An antibody Fv against the UPF0102 protein CEN92_482

The target is CEN92_482, a bacterial protein of the UPF0102 family. The site runs from a helix across exposed strands to neighboring loops and the end of a second helix.

Target sequence: MTKRRKKLGSEAERIAARYLASQGLKILERNHRNKIGELDIIAKDGDIFIIVEVKAKTGTGAGSPEEMVNYYKQKKLINTAKAYFMLQGIENPDWRIDVVAVDFDIFGDHKINWLKNAVEDF

Starting Fv: VH: QVQLQESGPGLVKPSETLSLTCAVSGHSISSDAYYGWIRQPPGRGLEWIGSIYDELVTFTNPSLKSRATISVDTSKNQFSLKLNSVTAADTAVYYCAREEIGGYGYDYWGQGTLVTVSS VL: DIQLTQSPSFLSASVGDRVTIICRASQGIYSLLAWYQQKPGKAPKLLIYAASKLESGVPSRFSGSGSGTEFTLTISSLQPEDFATYYCQQYSTNPYTFGQGTKVEIK

Predicted structure:
């Protein structure tokens, strides 16, 4: 079960990166880790950095997510991104956080939903 | 140890297609990297031609007006450049190069191959 | 397209000199700049990435600094093997572009 979900998540990340590149984004990093946390994809659209969280789904929409967990996860994602910019020496970036959802059907085919500005800095 | 080696004709006639291949050894070309072509006219500076990501997504310099096509043959661990309708201005040393995902710039280069466009 | 302009285009220096090369970008590129060394008849060699980070195996006498639109490559004590042409290159925005080069000659 966990092994199957990890394999699905890895494939979703590759699909997301290729899709974003086909839309004109430069893929700068995948699976970045720092002291604060992890970033799935770091990309650039012209002058704007785009931090992308990738979600793999199997045909179900979100139920009732735990809002406290979502809040802390979102804050950690923002702080991880800020740590990335600091480590790179990037001052005053224009940036945002997007979500790419990869929804697999039972045949292994997929649909992509790209949600721009999905997380705002608090 | 990653190595890149260009190959192809050193002489091409005007209006014909320049065709080059880069053989990659010591590393799988299907890994997460950008594979690119850069050229340098004799005694001149460097010009980026384009790159390919994940076997399928290409980026080309608009200055080449879609004359450039970059492709991958994963079974041979090679990537290629075709440049259509060449003129004397396309005479240059052509380099293939690799940029690993992580923003390091081009960390591996081929030795370069001179292509002369002449009647 | 982002133009990179290097200063100077040529310089002559003695062994042991401190050498400074400037690269100016026509618009902001953050720290997404690389420096290359190219010797006659050879491919470029990556020296510095992310404006200031030293590539593995590159001597510590090389250093880089800057962000935004102005960048500097410094050789703290010029050695005979440093005779070469140096290029800056931005990888912030496609198309990638290079500076026109700085040829360093040993007196």
């Amino acid at each position: 079960m966990t092994k199957r979900r990890k394999k699905l998540g890895s494939e979703a990340e590759r699909i997301a990166a290729r899709y974003l590149a086909s839309q004109g984004l430069k893929i700068l990093e995948r699976n970045h880790r720092n002291k604060i946390g992890e970033l799935d994809i770091i990309a650039k659209d012209g002058d704007i950095f785009i931090i992308v969280e990738v979600k793999a789904k199997t045909g179900t929409g979100a139920g009732s997510p735990e809002e406290m967990v979502n809040y802390y996860k979102q804050k950690k994602l923002i702080n991880t991104a800020k740590a990335y910019f600091m480590l790179q020496g990037i001052e005053n970036p224009d940036w945002r956080i997007d979500v790419v959802a990869v929804d697999f059907d039972i045949f292994g085919d997929h649909k992509i939903n790209w949600l721009k500005n999905a997380v705002e800095d608090f | 140890q990653v190595q890149l080696q260009e190959s192809g004709p050193g002489l091409v006639k005007p209006s014909e297609t320049l065709s080059l291949t880069c053989a990659v050894s010591g590393h799988s070309i299907s890994s997460d990297a950008y594979y690119g072509w850069i050229r340098q006219p004799p005694g001149r500076g460097l010009e980026w031609i384009g790159s390919i990501y994940d076997e399928l997504v290409t980026f080309t310099n608009p200055s080449l007006k879609s004359r450039a096509t970059i492709s991958v043959d994963t079974s041979k661990n090679q990537f290629s450049l075709k440049l259509n309708s060449v003129t004397a201005a396309d005479t240059a040393v052509y380099y293939c190069a690799r940029e690993e995902i992580g923003g390091y710039g081009y960390d591996y280069w081929g030795q370069g191959t001179l292509v002369t466009v002449s009647s | 397209d982002i133009q990179l302009t290097q200063s100077p285009s040529f310089l002559s220096a003695s062994v042991g000199d401190r050498v400074t090369i400037i690269c100016r970008a026509s618009q902001g590129i953050y720290s997404l700049l690389a420096w290359y060394q190219q010797k006659p008849g050879k491919a470029p060699k990556l020296l510095i990435y992310a404006a200031s980070k030293l590539e593995s195996g590159v001597p510590s006498r090389f250093s880089g600094s800057g962000s935004g639109t102005e960048f500097t490559l410094t050789i703290s004590s010029l050695q005979p093997e440093d005779f070469a042409t140096y290029y800056c290159q931005q990888y912030s925005t496609n198309p990638y572009t290079f500076g026109q080069g700085t040829k360093v000659e040993i007196k």

Numbering is sequential along each chain and follows no antibody scheme. Every structure here is predicted, and every outcome is computed from the predicted interface rather than measured.

At the start, the heavy chain covers the target helix bearing R14, R18 and A21 and the strand from K26 to R30. The light chain lies over target K44, F49 and the nearby loops. Each trial makes its swaps in the baseline, the best design so far.

In trial 1, bearing heavy-chain I101→L and light-chain T93→E, the Fv is predicted to bind more strongly. In CDR-H3, the isoleucine rests against target E29, whereas leucine reaches I27, L28 and R30. Branching farther from the backbone may suit this strand. In CDR-L3, the glutamate settles against target G46, which threonine only grazes. Either swap could be responsible, and both enter the baseline.

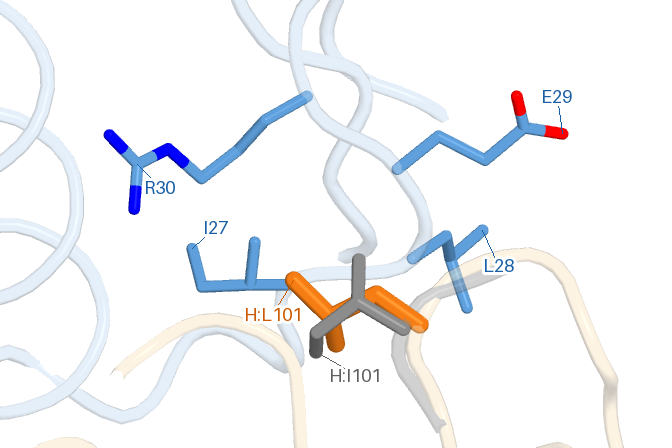
Heavy-chain I101→L beside target I27, L28, E29 and R30, with the old side chain gray, the new one orange and target residues blue. In every panel, a dashed line is a polar contact in that particular model; the text goes by what most predictions agree on, which may be fewer bonds.

In trial 2, light-chain Y30→R and Y96→N seem, by prediction, highly unfavorable to binding. Y30 in CDR-L1 nestles among target K44, D47, F49, I90 and P93 and hydrogen-bonds to the backbone of D47 and D94. Y96 in CDR-L3 lies against target K26 and hydrogen-bonds to it. The variant cannot be placed reliably, so blaming the loss of these contacts is an inference.

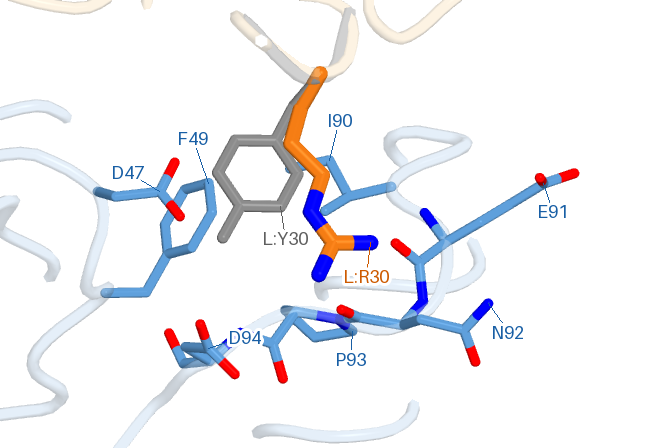
Light-chain Y30→R, overlaid on the earlier pose, near target D47, F49, I90 and P93.

Trial 3 pairs heavy-chain Y34→N with light-chain Y96→R, which on this prediction would make binding much weaker. Y34 in CDR-H1 leans on target I27 and hydrogen-bonds to its backbone. Asparagine may be too short for that, and arginine would bring positive charge toward target K26, but the modelled placement is again too uncertain to tell.

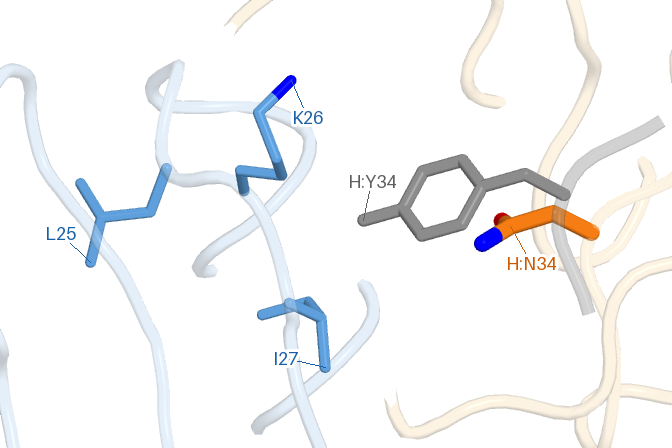
Heavy-chain Y34→N with target L25, K26 and I27.

The trial 4 variant, with heavy-chain E99→Q and light-chain K53→T, is expected to bind less strongly than the baseline. E99 in CDR-H3 forms a salt bridge with target K26, which the neutral glutamine merely brushes. In CDR-L2, threonine gives up the lysine's glancing contact with target L87 and Q88. The lost charge pair is the likelier cause.

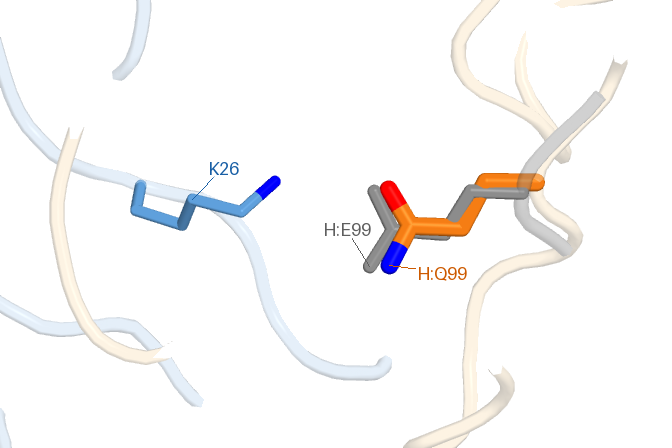
Heavy-chain E99→Q with target K26.

For trial 5, heavy-chain E99→R with light-chain S31→G and L32→D, computed binding is far weaker. In the baseline these residues meet target K26, the Q88 backbone and K44, respectively. Reversing the charge opposite K26 plausibly hurts, but no dependable structure shows what the new residues do.

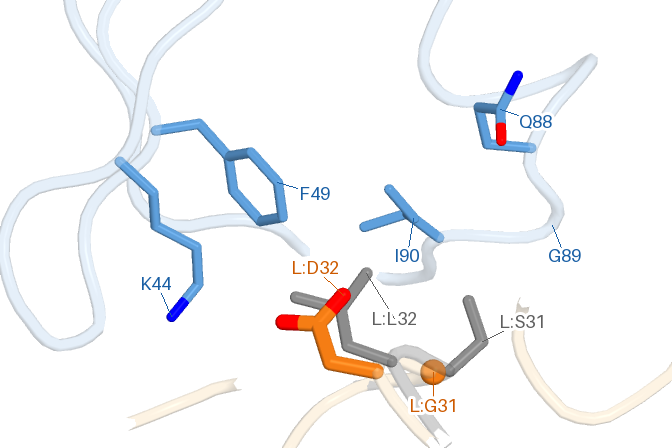
Light-chain L32→D and S31→G, overlaid on the earlier pose, near target K44, F49 and Q88.

With light-chain Y30→D and L32→V in trial 6, the modelled complex is likely much looser. Aspartate gains a salt bridge to target K44 and still touches F49, but it loses I90, P93 and the backbone hydrogen bonds, and sits near the like-charged D47. Valine keeps the leucine's contact with target K44. A new salt bridge apparently cannot repay the other changes.

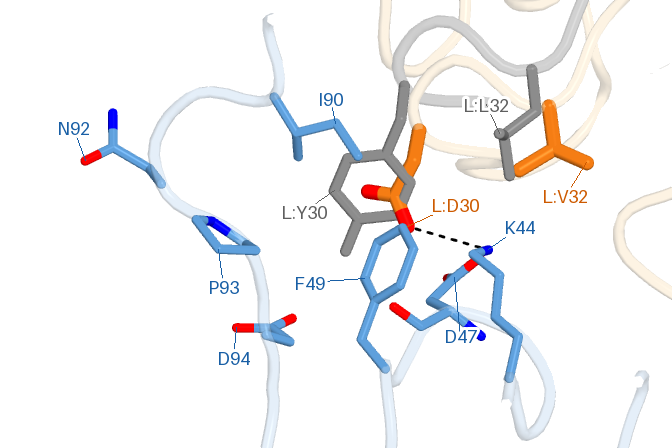
Light-chain Y30→D and L32→V with target K44, D47, F49, I90 and P93.

Bearing only light-chain Y96→K, the trial 7 Fv is predicted to bind less strongly. The tyrosine's packing and hydrogen bond with target K26 give way to two neighboring positive charges. Both lost contact and repulsion probably contribute.

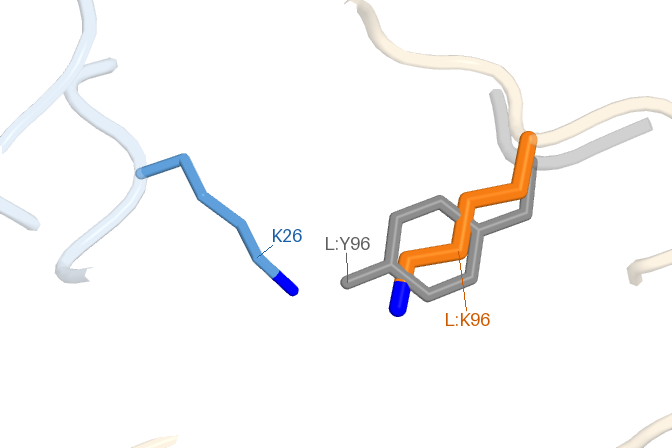
Light-chain Y96→K with target K26.

In trial 8, heavy-chain D54→N alone appears highly unfavorable to predicted binding. This CDR-H2 aspartate forms salt bridges with target R14 and R18. Asparagine, almost the same shape, hydrogen-bonds to R18 but makes neither bridge. That points to the negative charge itself as what this helix needs.

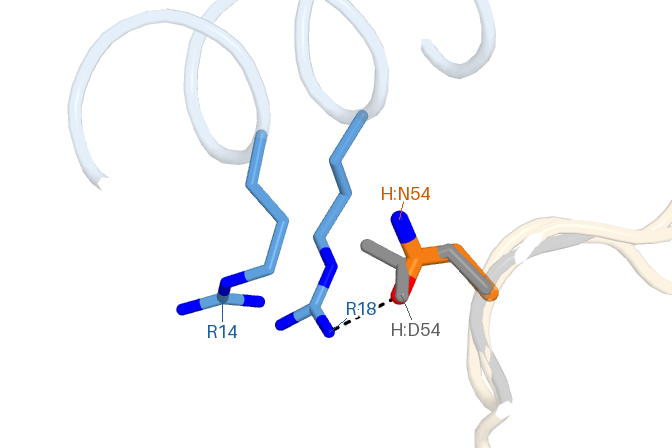
Heavy-chain D54→N with target R14 and R18.

Trial 9 combines heavy-chain Y34→T and light-chain L32→I, which on this prediction would weaken binding. Threonine loses the tyrosine's hold on target I27 and its backbone, while isoleucine meets target K44 as leucine does. Suspicion therefore falls on the shorter heavy-chain residue.

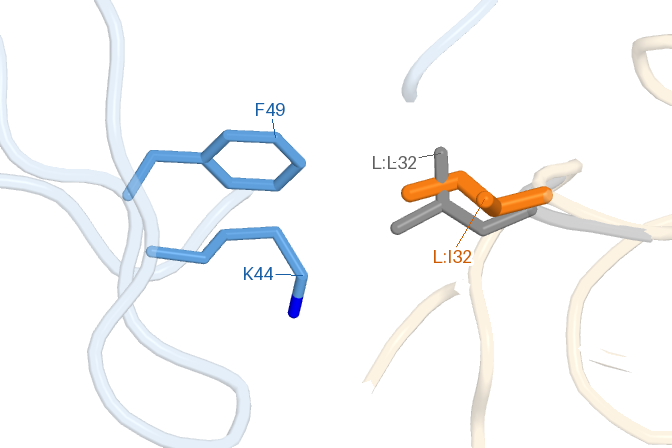
Light-chain L32→I with target K44 and F49.

The trial 10 variant, light-chain P95→L, is expected to bind more strongly than the baseline. Neither residue makes lasting contact with the target, but the adjacent light-chain N94 gains hydrogen bonds to the backbone of target G24 and L25. Removing proline's constraint may let CDR-L3 settle differently. Elsewhere, light-chain K53 gains a bond to the target L87 backbone, and light-chain E93 leaves target G46. The swap joins the baseline.

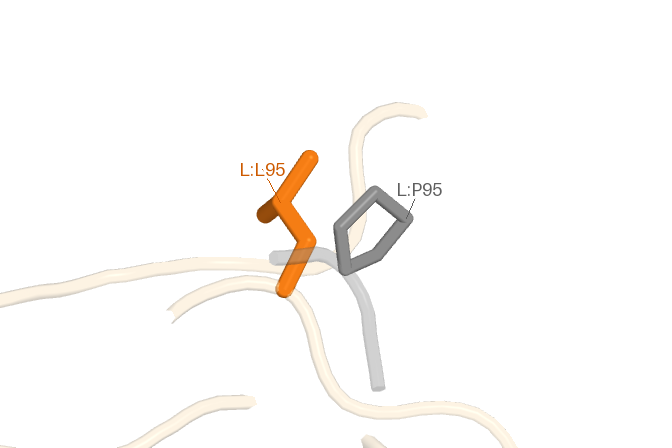
Light-chain P95→L, with no target residue close enough to draw.

For trial 11, light-chain Y30→R and Y96→F, computed binding is far weaker. Arginine lies along target G46 and D47 and bonds to the D45 backbone, abandoning the hydrophobic F49, I90 and P93. Phenylalanine, lacking the hydroxyl, loses the hydrogen bond to target K26 and scarcely reaches it. The two costs cannot be separated.

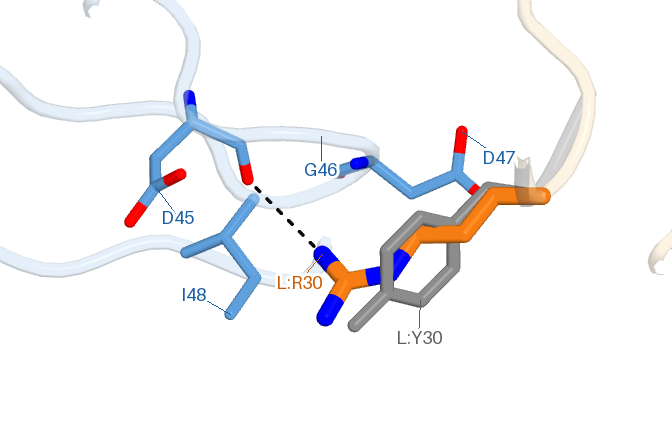
Light-chain Y30→R, with the old binder overlaid on the new pose, near target D45, G46, D47 and I48.

With heavy-chain F59→G in trial 12, the modelled complex is likely about as tight as before. The CDR-H2 ring's contact with target A21 disappears, but heavy-chain L56 takes up A21 and heavy-chain E55 gains a salt bridge to target R18. These neighbors may compensate. The baseline keeps its phenylalanine.

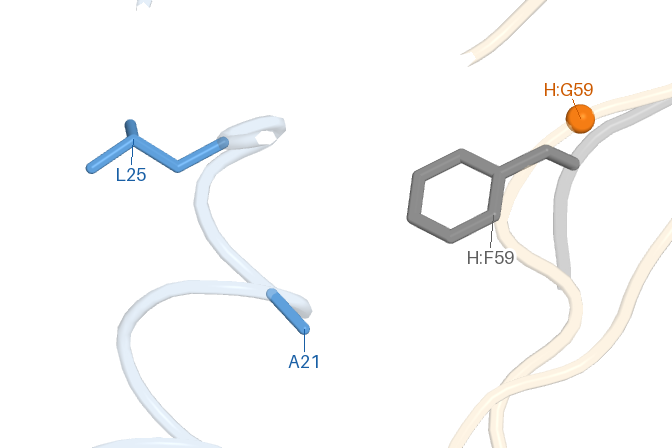
Heavy-chain F59→G with target A21 and L25.

Bearing heavy-chain F59→K and E99→I, the trial 13 Fv is predicted to bind much less strongly. Neither new residue holds on to the target, so the contact with A21 and the salt bridge to K26 both go. Since the ring is dispensable in trial 12, the lost bridge is the better explanation, though lysine may carry its own cost.

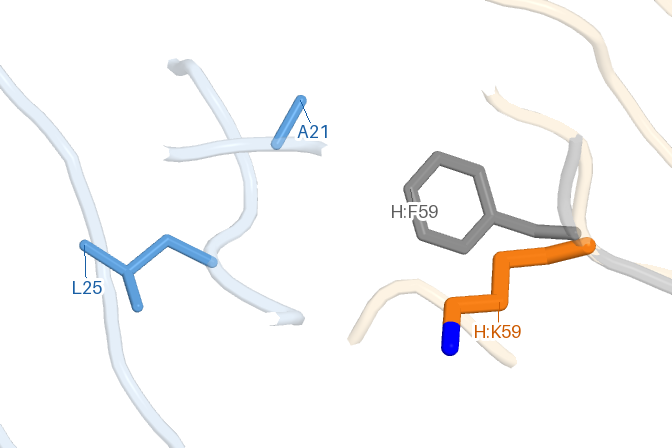
Heavy-chain F59→K with target A21 and L25.

In trial 14, heavy-chain L56→T with light-chain Y30→G and L32→T seems unfavorable to predicted binding. Glycine retains none of the tyrosine's contacts, and the threonines only skim target R18 and K44, where the leucines sit snugly. Each swap removes nonpolar surface, which probably explains the result.

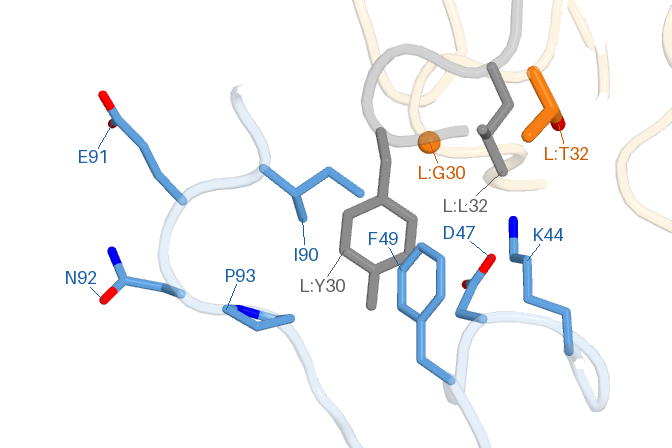
Light-chain Y30→G and L32→T with target K44, D47, F49, I90 and P93.

Trial 15 brings light-chain G28→F and Y30→N, which on this prediction would make binding weaker. Asparagine keeps only the contact with target F49. Phenylalanine, like the glycine before it, hardly meets target D47, so a ring added nearby does not appear to stand in for the tyrosine.

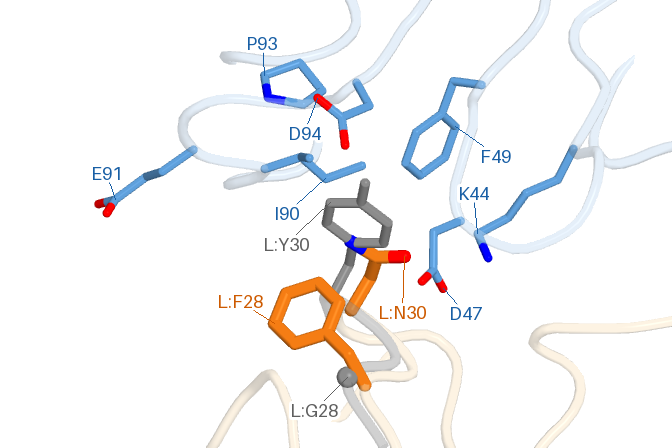
Light-chain Y30→N and G28→F with target K44, D47, F49, I90 and P93.

The trial 16 variant, with heavy-chain D32→N and G103→R and light-chain A50→L, is expected to bind more strongly than the baseline. In CDR-L2, leucine reaches target Q88, where alanine has no stable contact. Heavy-chain residue 32 only grazes target R30 either way, and heavy-chain residue 103 stays unengaged. Its neighbor Y104, however, gains contact with target E29, and light-chain framework residue S67 hydrogen-bonds to target E91. Added packing and a shift in CDR-H3 may both help, but no swap is isolated. All three are kept.

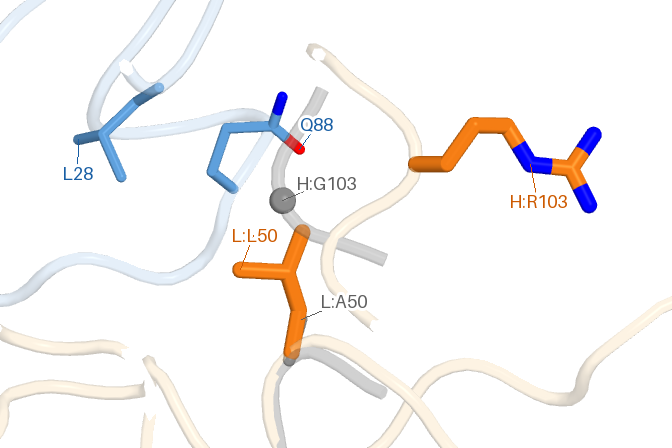
Light-chain A50→L and heavy-chain G103→R with target L28 and Q88.

The best design thus carries heavy-chain D32→N, I101→L and G103→R and light-chain A50→L, T93→E and P95→L. It is predicted to bind far more strongly than the start, with a confidently modelled interface.

Final Fv: VH: QVQLQESGPGLVKPSETLSLTCAVSGHSISSNAYYGWIRQPPGRGLEWIGSIYDELVTFTNPSLKSRATISVDTSKNQFSLKLNSVTAADTAVYYCAREELGRYGYDYWGQGTLVTVSS VL: DIQLTQSPSFLSASVGDRVTIICRASQGIYSLLAWYQQKPGKAPKLLIYLASKLESGVPSRFSGSGSGTEFTLTISSLQPEDFATYYCQQYSENLYTFGQGTKVEIK

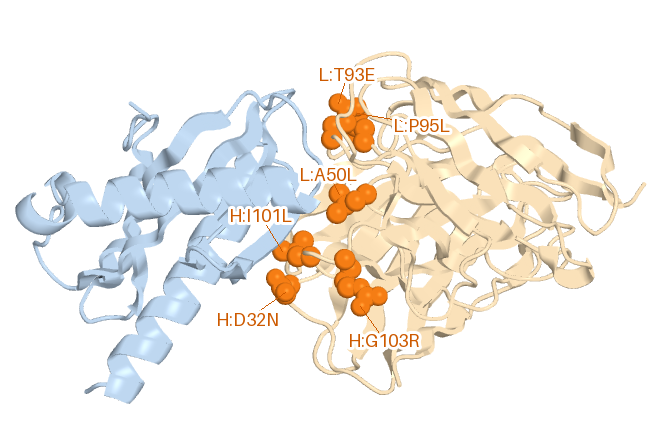
The whole final complex, with the target pale blue, the binder pale orange and side chains that differ from the start as orange spheres.

The predictions favor acidic side chains facing the target's basic helix and strand: heavy-chain D54 against R14 and R18 and, on evidence from combined swaps, heavy-chain E99 against K26. They favor tyrosines that both pack and hydrogen-bond: light-chain Y30 on the target's F49, I90 and P93 patch, light-chain Y96 at target K26, and heavy-chain Y34 at target I27. Of these tyrosines, only Y96 is tested alone. Leucine is favored at light-chain 95, apparently indirectly, and accompanies gains at heavy-chain 101 and light-chain 50, while heavy-chain F59 can be spared. The predictions argue against neutralizing those two acids, placing like charges beside target K26 or D47, and trading the tyrosines for small or charged residues.